# Editing a minibinder against an Ead/Ea22-like protein

The surface this binder covers consists of an exposed β-strand, the loops around it and the start of a helix, on an Ead/Ea22-like family protein from Enterobacteriaceae. All structures and binding outcomes here come from computer prediction, not from measurement.

Target sequence: MNIDKQALRERYSPQPVPKCRICGDEMTVQRIYGSHITYGCTGATYDDKGCHYAEGRSIADDHYAQSRVTVVDVSDPDVLAQLDDLEAAERRIAELEAREVNLSKLSVGEVMCISGFSRDYAEGWCAGNDNAIHEIRAAGIKVKGDDCE

Starting binder, 94 residues: QESEEFPMSFDDDDLRIKMEAEREHNKGDPSFKFKFRVEGKNTVQELDFDGDSSDPRRSIRRLFRLLRRFLRNFPREERKIVLERFREFLELLQ

Predicted structure:
């Protein structure tokens, strides 16, 4: 199943804070109900020094009533974290699937030269190595040099 | 049903903060409601949350995230106070 991860990431990401259509100031959260967030323009701002109001502003003025907007925000960092984990797992799987096992395919003569052993020994080694390559391929694992085999 | 109300002041605004929680025992039980209200001279903010008690850990995490967003612009120390009071309140939902 192909999951549209981009669509899910967009859906579960936080929505931008709307701005007041009358004064252009960033609005504040006034109500949260379920997945609905209502923003309003009160002229109130908050910082490390406290709450500050623009002169003449209150929740009773028309600015507050006329600028309120409700948006749907289903943002969920748990979902976003799960998407990150899924993407990491998919990358790891692709990395593992791309791996090749390097079983040196040596000729009988090469085995005799390196080891100093008899031809019968070298033939047995090559046959065992061939069988190992066969079993690894049967398990779905790539062996280096598959194109030649 | 549980309720807590406390004052909070910074700059020239005296705020009244109220938290309420109740369990509902109607069809679809268990469930719970949580309300958080901030009222001041020029401030009215409210959060109404309906939780699913069948998955209370996820519901509490979501409520906590929404509350943090609700308080985003509060001064750092006041935000800590509210969140600590909220954590004490969580024991009433367990």
């Amino acid at each position: 199943m192909n999951i549209d991860k981009q669509a899910l990431r967009e859906r579960y990401s936080p929505q931008p804070v709307p701005k007041c259509r009358i004064c252009g100031d960033e609005m504040t959260v006034q109500r949260i109900y379920g997945s609905h967030i209502t923003y309003g323009c009160t002229g109130a701002t908050y910082d490390d020094k406290g709450c500050h109001y623009a002169e003449g502003r209150s929740i009773a003025d028309d600015h507050y009533a006329q600028s309120r907007v409700t948006v749907v925000d289903v943002s969920d960092p748990d979902v976003l974290a799960q998407l990150d984990d899924l993407e990491a797992a998919e990358r790891r799987i692709a990395e593992l699937e791309a791996r090749e096992v390097n079983l040196s395919k040596l000729s009988v003569g090469e085995v005799m030269c390196i080891s100093g052993f008899s031809r019968d020994y070298a033939e047995g080694w090559c046959a065992g190595n061939d069988n190992a390559i066969h079993e690894i391929r049967a398990a779905g694992i790539k062996v280096k040099g598959d194109d030649c085999e | 049903q549980e309720s807590e109300e406390f004052p909070m002041s910074f700059d020239d605004d005296d705020l009244r903060i109220k938290m309420e929680a109740e369990r509902e025992h109607n069809k679809g039980d268990p469930s719970f409601k949580f309300k958080f209200r901030v009222e001041g001279k020029n401030t009215v903010q409210e959060l109404d949350f309906d939780g699913d008690s069948s998955d209370p850990r996820r519901s509490i995490r979501r409520l906590f995230r929404l509350l943090r967003r609700f308080l985003r612009n509060f001064p750092r120390e006041e935000r800590k106070i509210v969140l600590e009071r909220f954590r004490e309140f969580l024991e009433l939902l367990q």

The binder's fourth strand pairs with the target strand around Q30 and I32. Its first helix lays hydrophobic side chains on target V29 and I32 and extends arginines toward target E26, D73, D76 and D78. Each mutant is made from, and compared with, the best design so far, called the reference. Edits always name binder residues.

## 1. F10->Q and V44->L

With F10->Q and V44->L, predicted binding is essentially unchanged. On the binder's first strand, F10 rests against target Y46, whereas glutamine finds no lasting partner. On the fourth, V44 grazes target Q30, I59 and Y64, and leucine grazes only Q30 and Y64. The phenylalanine contact appears dispensable, but neither edit is kept.

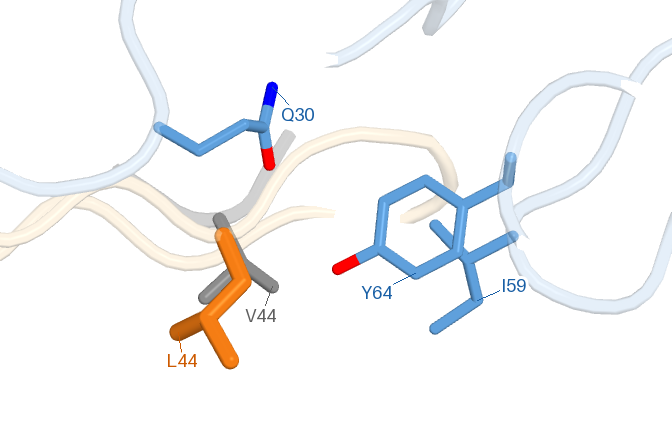
V44->L near target Q30, I59 and Y64, with the old side chain gray, the new one orange and target residues blue. The close-ups each come from a single predicted structure, whose polar contacts are dashed; the description keeps to bonds found in a majority of the models.

## 2. R61->L

R61->L is predicted to be very harmful. R61, on the first helix, forms a salt bridge with target D78, and the mutant cannot be placed on the target with confidence. Leucine offers a carboxylate neither charge nor hydrogen bonds, which is the likely reason. The reference stands.

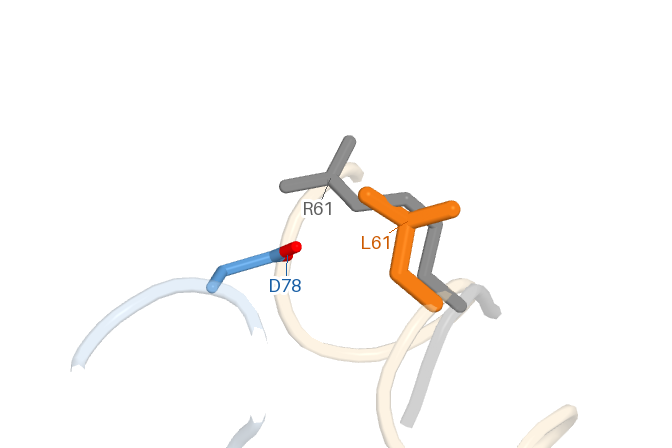
R61->L beside target D78.

## 3. R61->Y and R72->K

Combining R61->Y with R72->K makes predicted binding much weaker, and no reliable arrangement emerges. These helix arginines pair with target D78 and E26, respectively. Lysine preserves the charge at 72, while tyrosine removes it at 61. Given mutant 2, position 61 is the stronger suspect, although R72->K may contribute. Both are discarded.

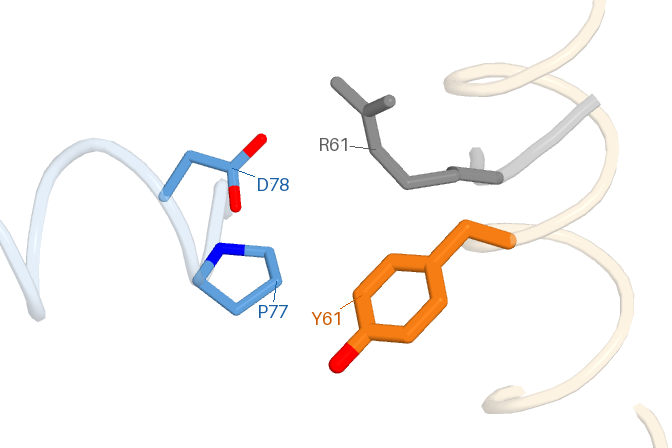
R61->Y with target P77 and D78.

## 4. R69->L and F70->L

With R69->L and F70->L on the first helix, predicted binding is improved. Position 69 trades a salt bridge to target D73 for packing on V29. At 70, phenylalanine contacts target V29, while leucine reaches both V29 and I32.

The binder also shifts. Its N73 exchanges packing on target Y46 for hydrogen bonds to Y46, Y53 and the V29 backbone. Two leucines plausibly fit this hydrophobic patch better, though their contributions cannot be separated. This mutant becomes the reference.

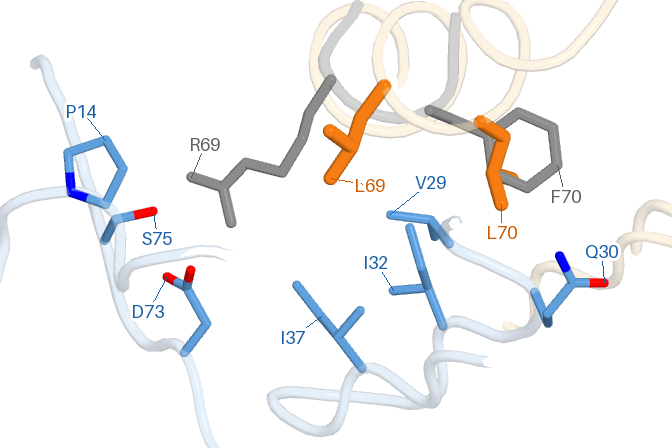
R69->L and F70->L amid target P14, V29, Q30, I32, I37, D73 and S75.

## 5. G40->Y

G40->Y is inferior by the score. The glycine, on the third strand, has no stable target contact. Tyrosine reaches target Y46, but the binder moves. Binder R65 gains bonds to target D73 and S75, and binder P75 meets Y46, while binder N42, V44 and N73 lose their packing on target Y53, I59 and T28, respectively. The rearrangement may cost more than the added ring supplies. Glycine stays.

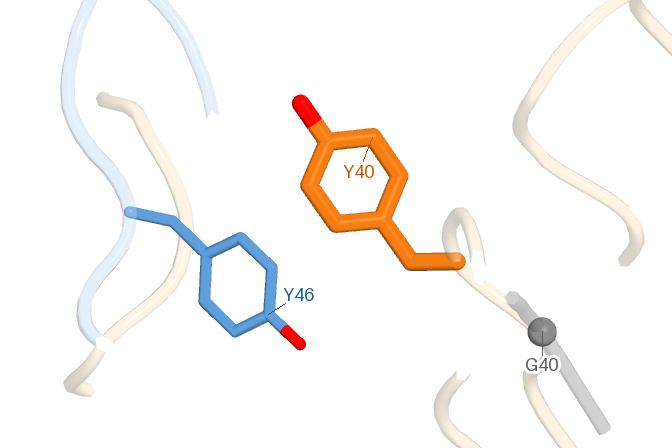
G40->Y next to target Y46.

## 6. L47->K

After L47->K, predicted binding is sharply reduced. L47 sits in the pairing strand and packs against target I32, and with lysine the binder's placement becomes uncertain. Burying a charge against isoleucine would be costly, since nothing there replaces the water it loses. The edit is dropped.

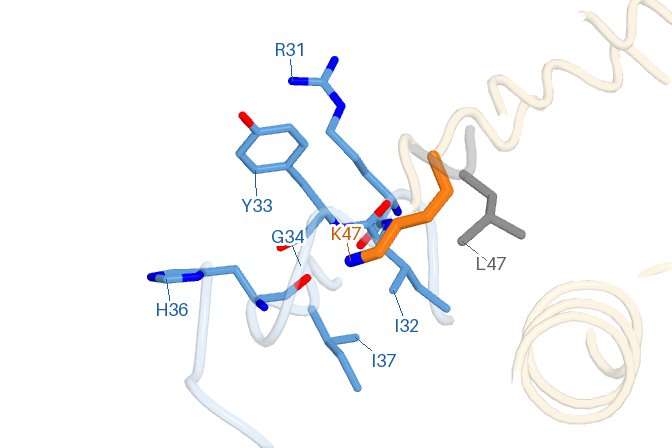
L47->K laid onto the earlier design's pose, with target R31, I32, Y33, G34, H36 and I37.

## 7. V44->I and L70->R

The pair V44->I and L70->R gives far weaker predicted binding, with no dependable model of the complex. In the reference, V44 lies against target I59, and L70 covers V29 and I32. Isoleucine is a modest change from valine, so the charge introduced over the hydrophobic patch is the likelier cause, though it is not tested alone. Neither edit carries forward.

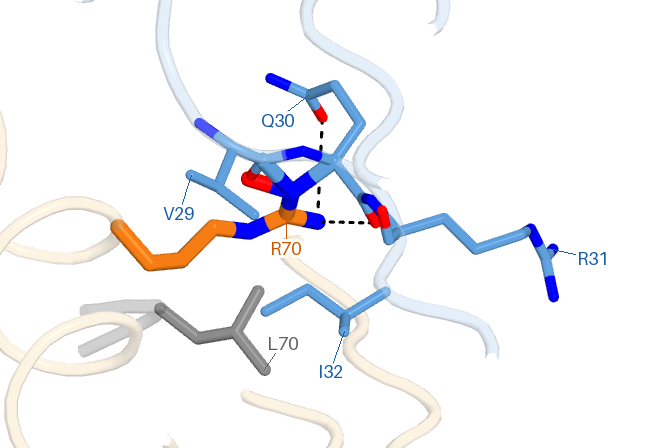
L70->R facing target V29, Q30, R31 and I32.

## 8. L47->E and R76->K

Together, L47->E and R76->K are predicted to be strongly harmful. Again the binder has no convincing placement. R76, on the second helix, only brushes target K49, and lysine retains its charge. Glutamate at 47 replaces the leucine covering target I32. Read alongside mutant 6, this suggests that neither charge suits that position. The reference is retained.

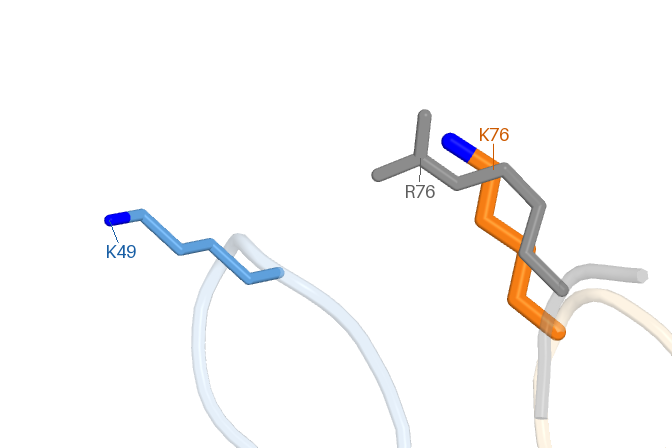
R76->K laid onto the earlier design's pose, near target K49.

## 9. E46->K and L47->F

With E46->K and L47->F, predicted binding is greatly reduced, and the complex cannot be modelled confidently. Binder E46 makes backbone hydrogen bonds with target Q30 and I32 and a salt bridge with R31, which lysine would be expected to repel. Phenylalanine keeps 47 hydrophobic but may be too bulky against target I32. Either edit could be responsible, and both are set aside.

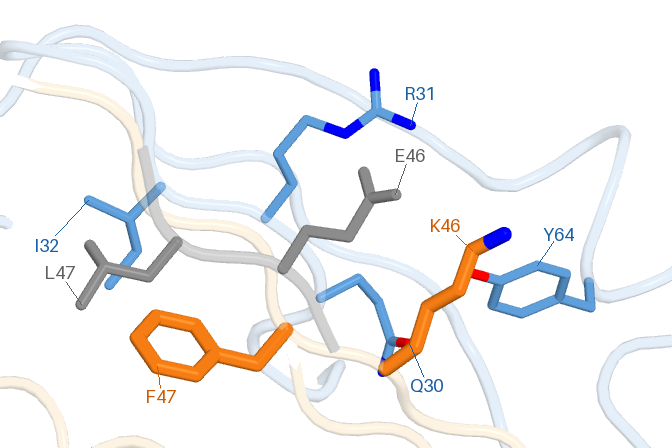
E46->K and L47->F laid onto the earlier design's pose, with target Q30, R31, I32 and Y64.

## 10. T43->R and D48->Y

For T43->R with D48->Y, both on the pairing strand, predicted binding is stronger. T43 hydrogen-bonds to target Q30, whereas arginine only skims Y53 and I59. Tyrosine at 48 preserves the aspartate's backbone pairing with target I32 and its packing on Y33, and adds a backbone hydrogen bond with G34. An aromatic neighbour for Y33 and slightly longer strand pairing could explain the gain, but neither edit is isolated. Both enter the new reference.

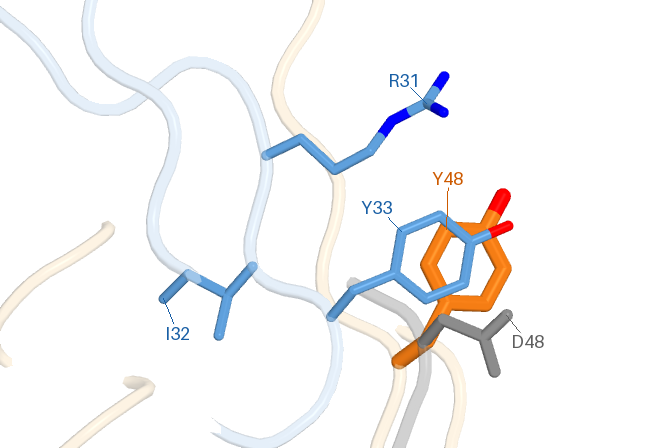
D48->Y alongside target R31, I32 and Y33.

## 11. D11->S and Q45->L

D11->S plus Q45->L leaves predicted binding about the same. Binder D11, in a loop, lightly touches target C51 and H52, and serine holds no steady contact. On the pairing strand, Q45 hydrogen-bonds to the target V29 backbone, while leucine packs on Q30.

Binder L70 also gains contact with Q30, and binder N73 switches from packing on target T28 to hydrogen-bonding with it. Binder R62 loses its bond to the target D73 backbone, and binder R72 its bridge to E26. The exchanges seem to balance, and the reference holds.

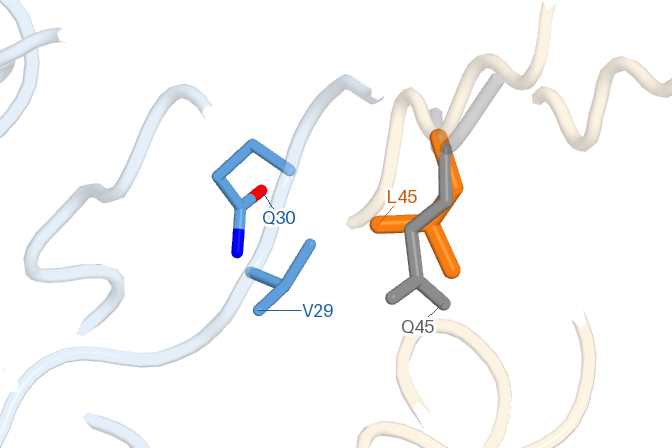
Q45->L by target V29 and Q30.

## 12. Q45->L

On its own, Q45->L is predicted to be harmless. Packing on target Q30 again replaces the hydrogen bond to V29. Binder L70 reaches Q30, binder N73 hydrogen-bonds to T28 and Q30, and binder R72 releases E26. Position 45 thus seems to accept either side chain, and the similar result in mutant 11 implies that D11->S matters little. Glutamine remains.

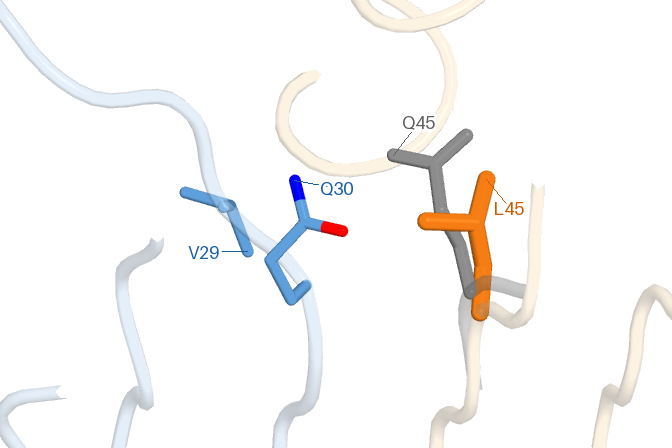
Q45->L as a single edit, with target V29 and Q30.

## 13. R62->Y

R62->Y is markedly inferior by the score. From the first helix, arginine hydrogen-bonds to the backbone of target D73 and S75, while tyrosine makes only glancing contact with D73, V74 and S75. A flexible, positive side chain with several hydrogen-bond donors probably suits this acidic loop better than a rigid ring. Arginine is kept.

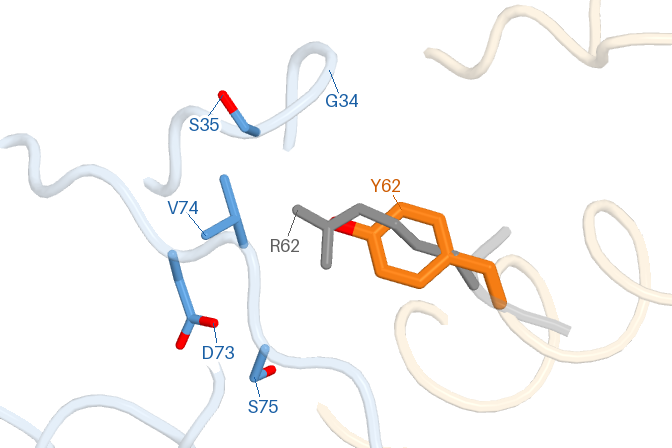
R62->Y among target G34, S35, D73, V74 and S75.

## 14. E46->I and N73->V

Predicted binding is far weaker with E46->I and N73->V. Isoleucine barely reaches target Q30, R31 and I32, losing the glutamate's salt bridge and its backbone pairing. Binder N73, on the first helix, packs on target T28 and Y46 and hydrogen-bonds to Y46. Valine packs on Y46 and C51, but its side chain cannot hydrogen-bond. Both sites lose polar contacts, so the blame cannot be divided. Neither edit is adopted.

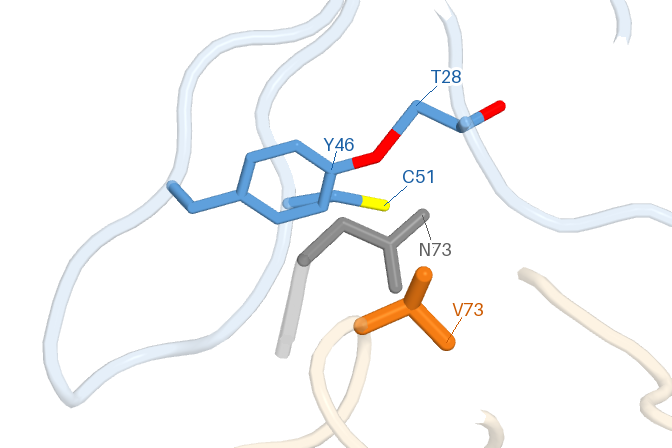
N73->V with target T28, Y46 and C51.

## 15. R61->K

R61->K is predicted to be helpful. Lysine maintains the salt bridge to target D78, consistent with the need for positive charge suggested by mutants 2 and 3. Elsewhere, binder R76 gains a hydrogen bond to the target D48 backbone and packs on K49. The local contacts do not explain why lysine outperforms arginine. The edit is kept.

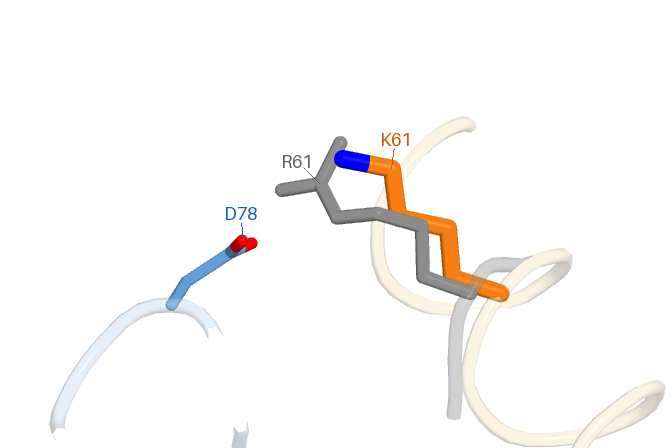
R61->K opposite target D78.

## What the target wants

Mutant 15 is the best design overall. It carries T43->R, D48->Y, R61->K, R69->L and F70->L, and its predicted binding is much stronger than that of the starting binder, with a confidently modelled interface.

Final binder: QESEEFPMSFDDDDLRIKMEAEREHNKGDPSFKFKFRVEGKNRVQELYFDGDSSDPRRSIKRLFRLLRLLLRNFPREERKIVLERFREFLELLQ

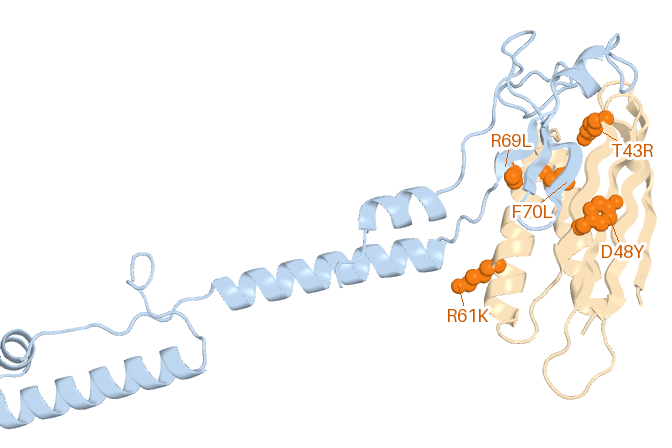
The final complex, with the target pale blue, the binder pale orange and side chains that differ from the start as orange spheres.

The predictions favor a binder strand paired with target Q30 through I32. Along it, they favor glutamate at 46 to meet target R31 and leucine at 47 to cover I32. Tyrosine at 48, against target Y33, is favored in combination with arginine at 43, which contacts target Y53 in the final model.

On the first helix, they favor leucines at 69 and 70 near the target's V29 and I32 patch. Around that patch, the preferred partners are polar: lysine at 61 for target D78, arginine at 62 for the D73 and S75 backbone, and probably asparagine at 73 for Y46. Binder positions 10, 11 and 45 appear more tolerant.

The predictions argue against charge at 47 and probably at 70, uncharged replacements at 61, and tyrosine at 40 or 62. Replacing E46 also looks risky, although it is only tried alongside other edits.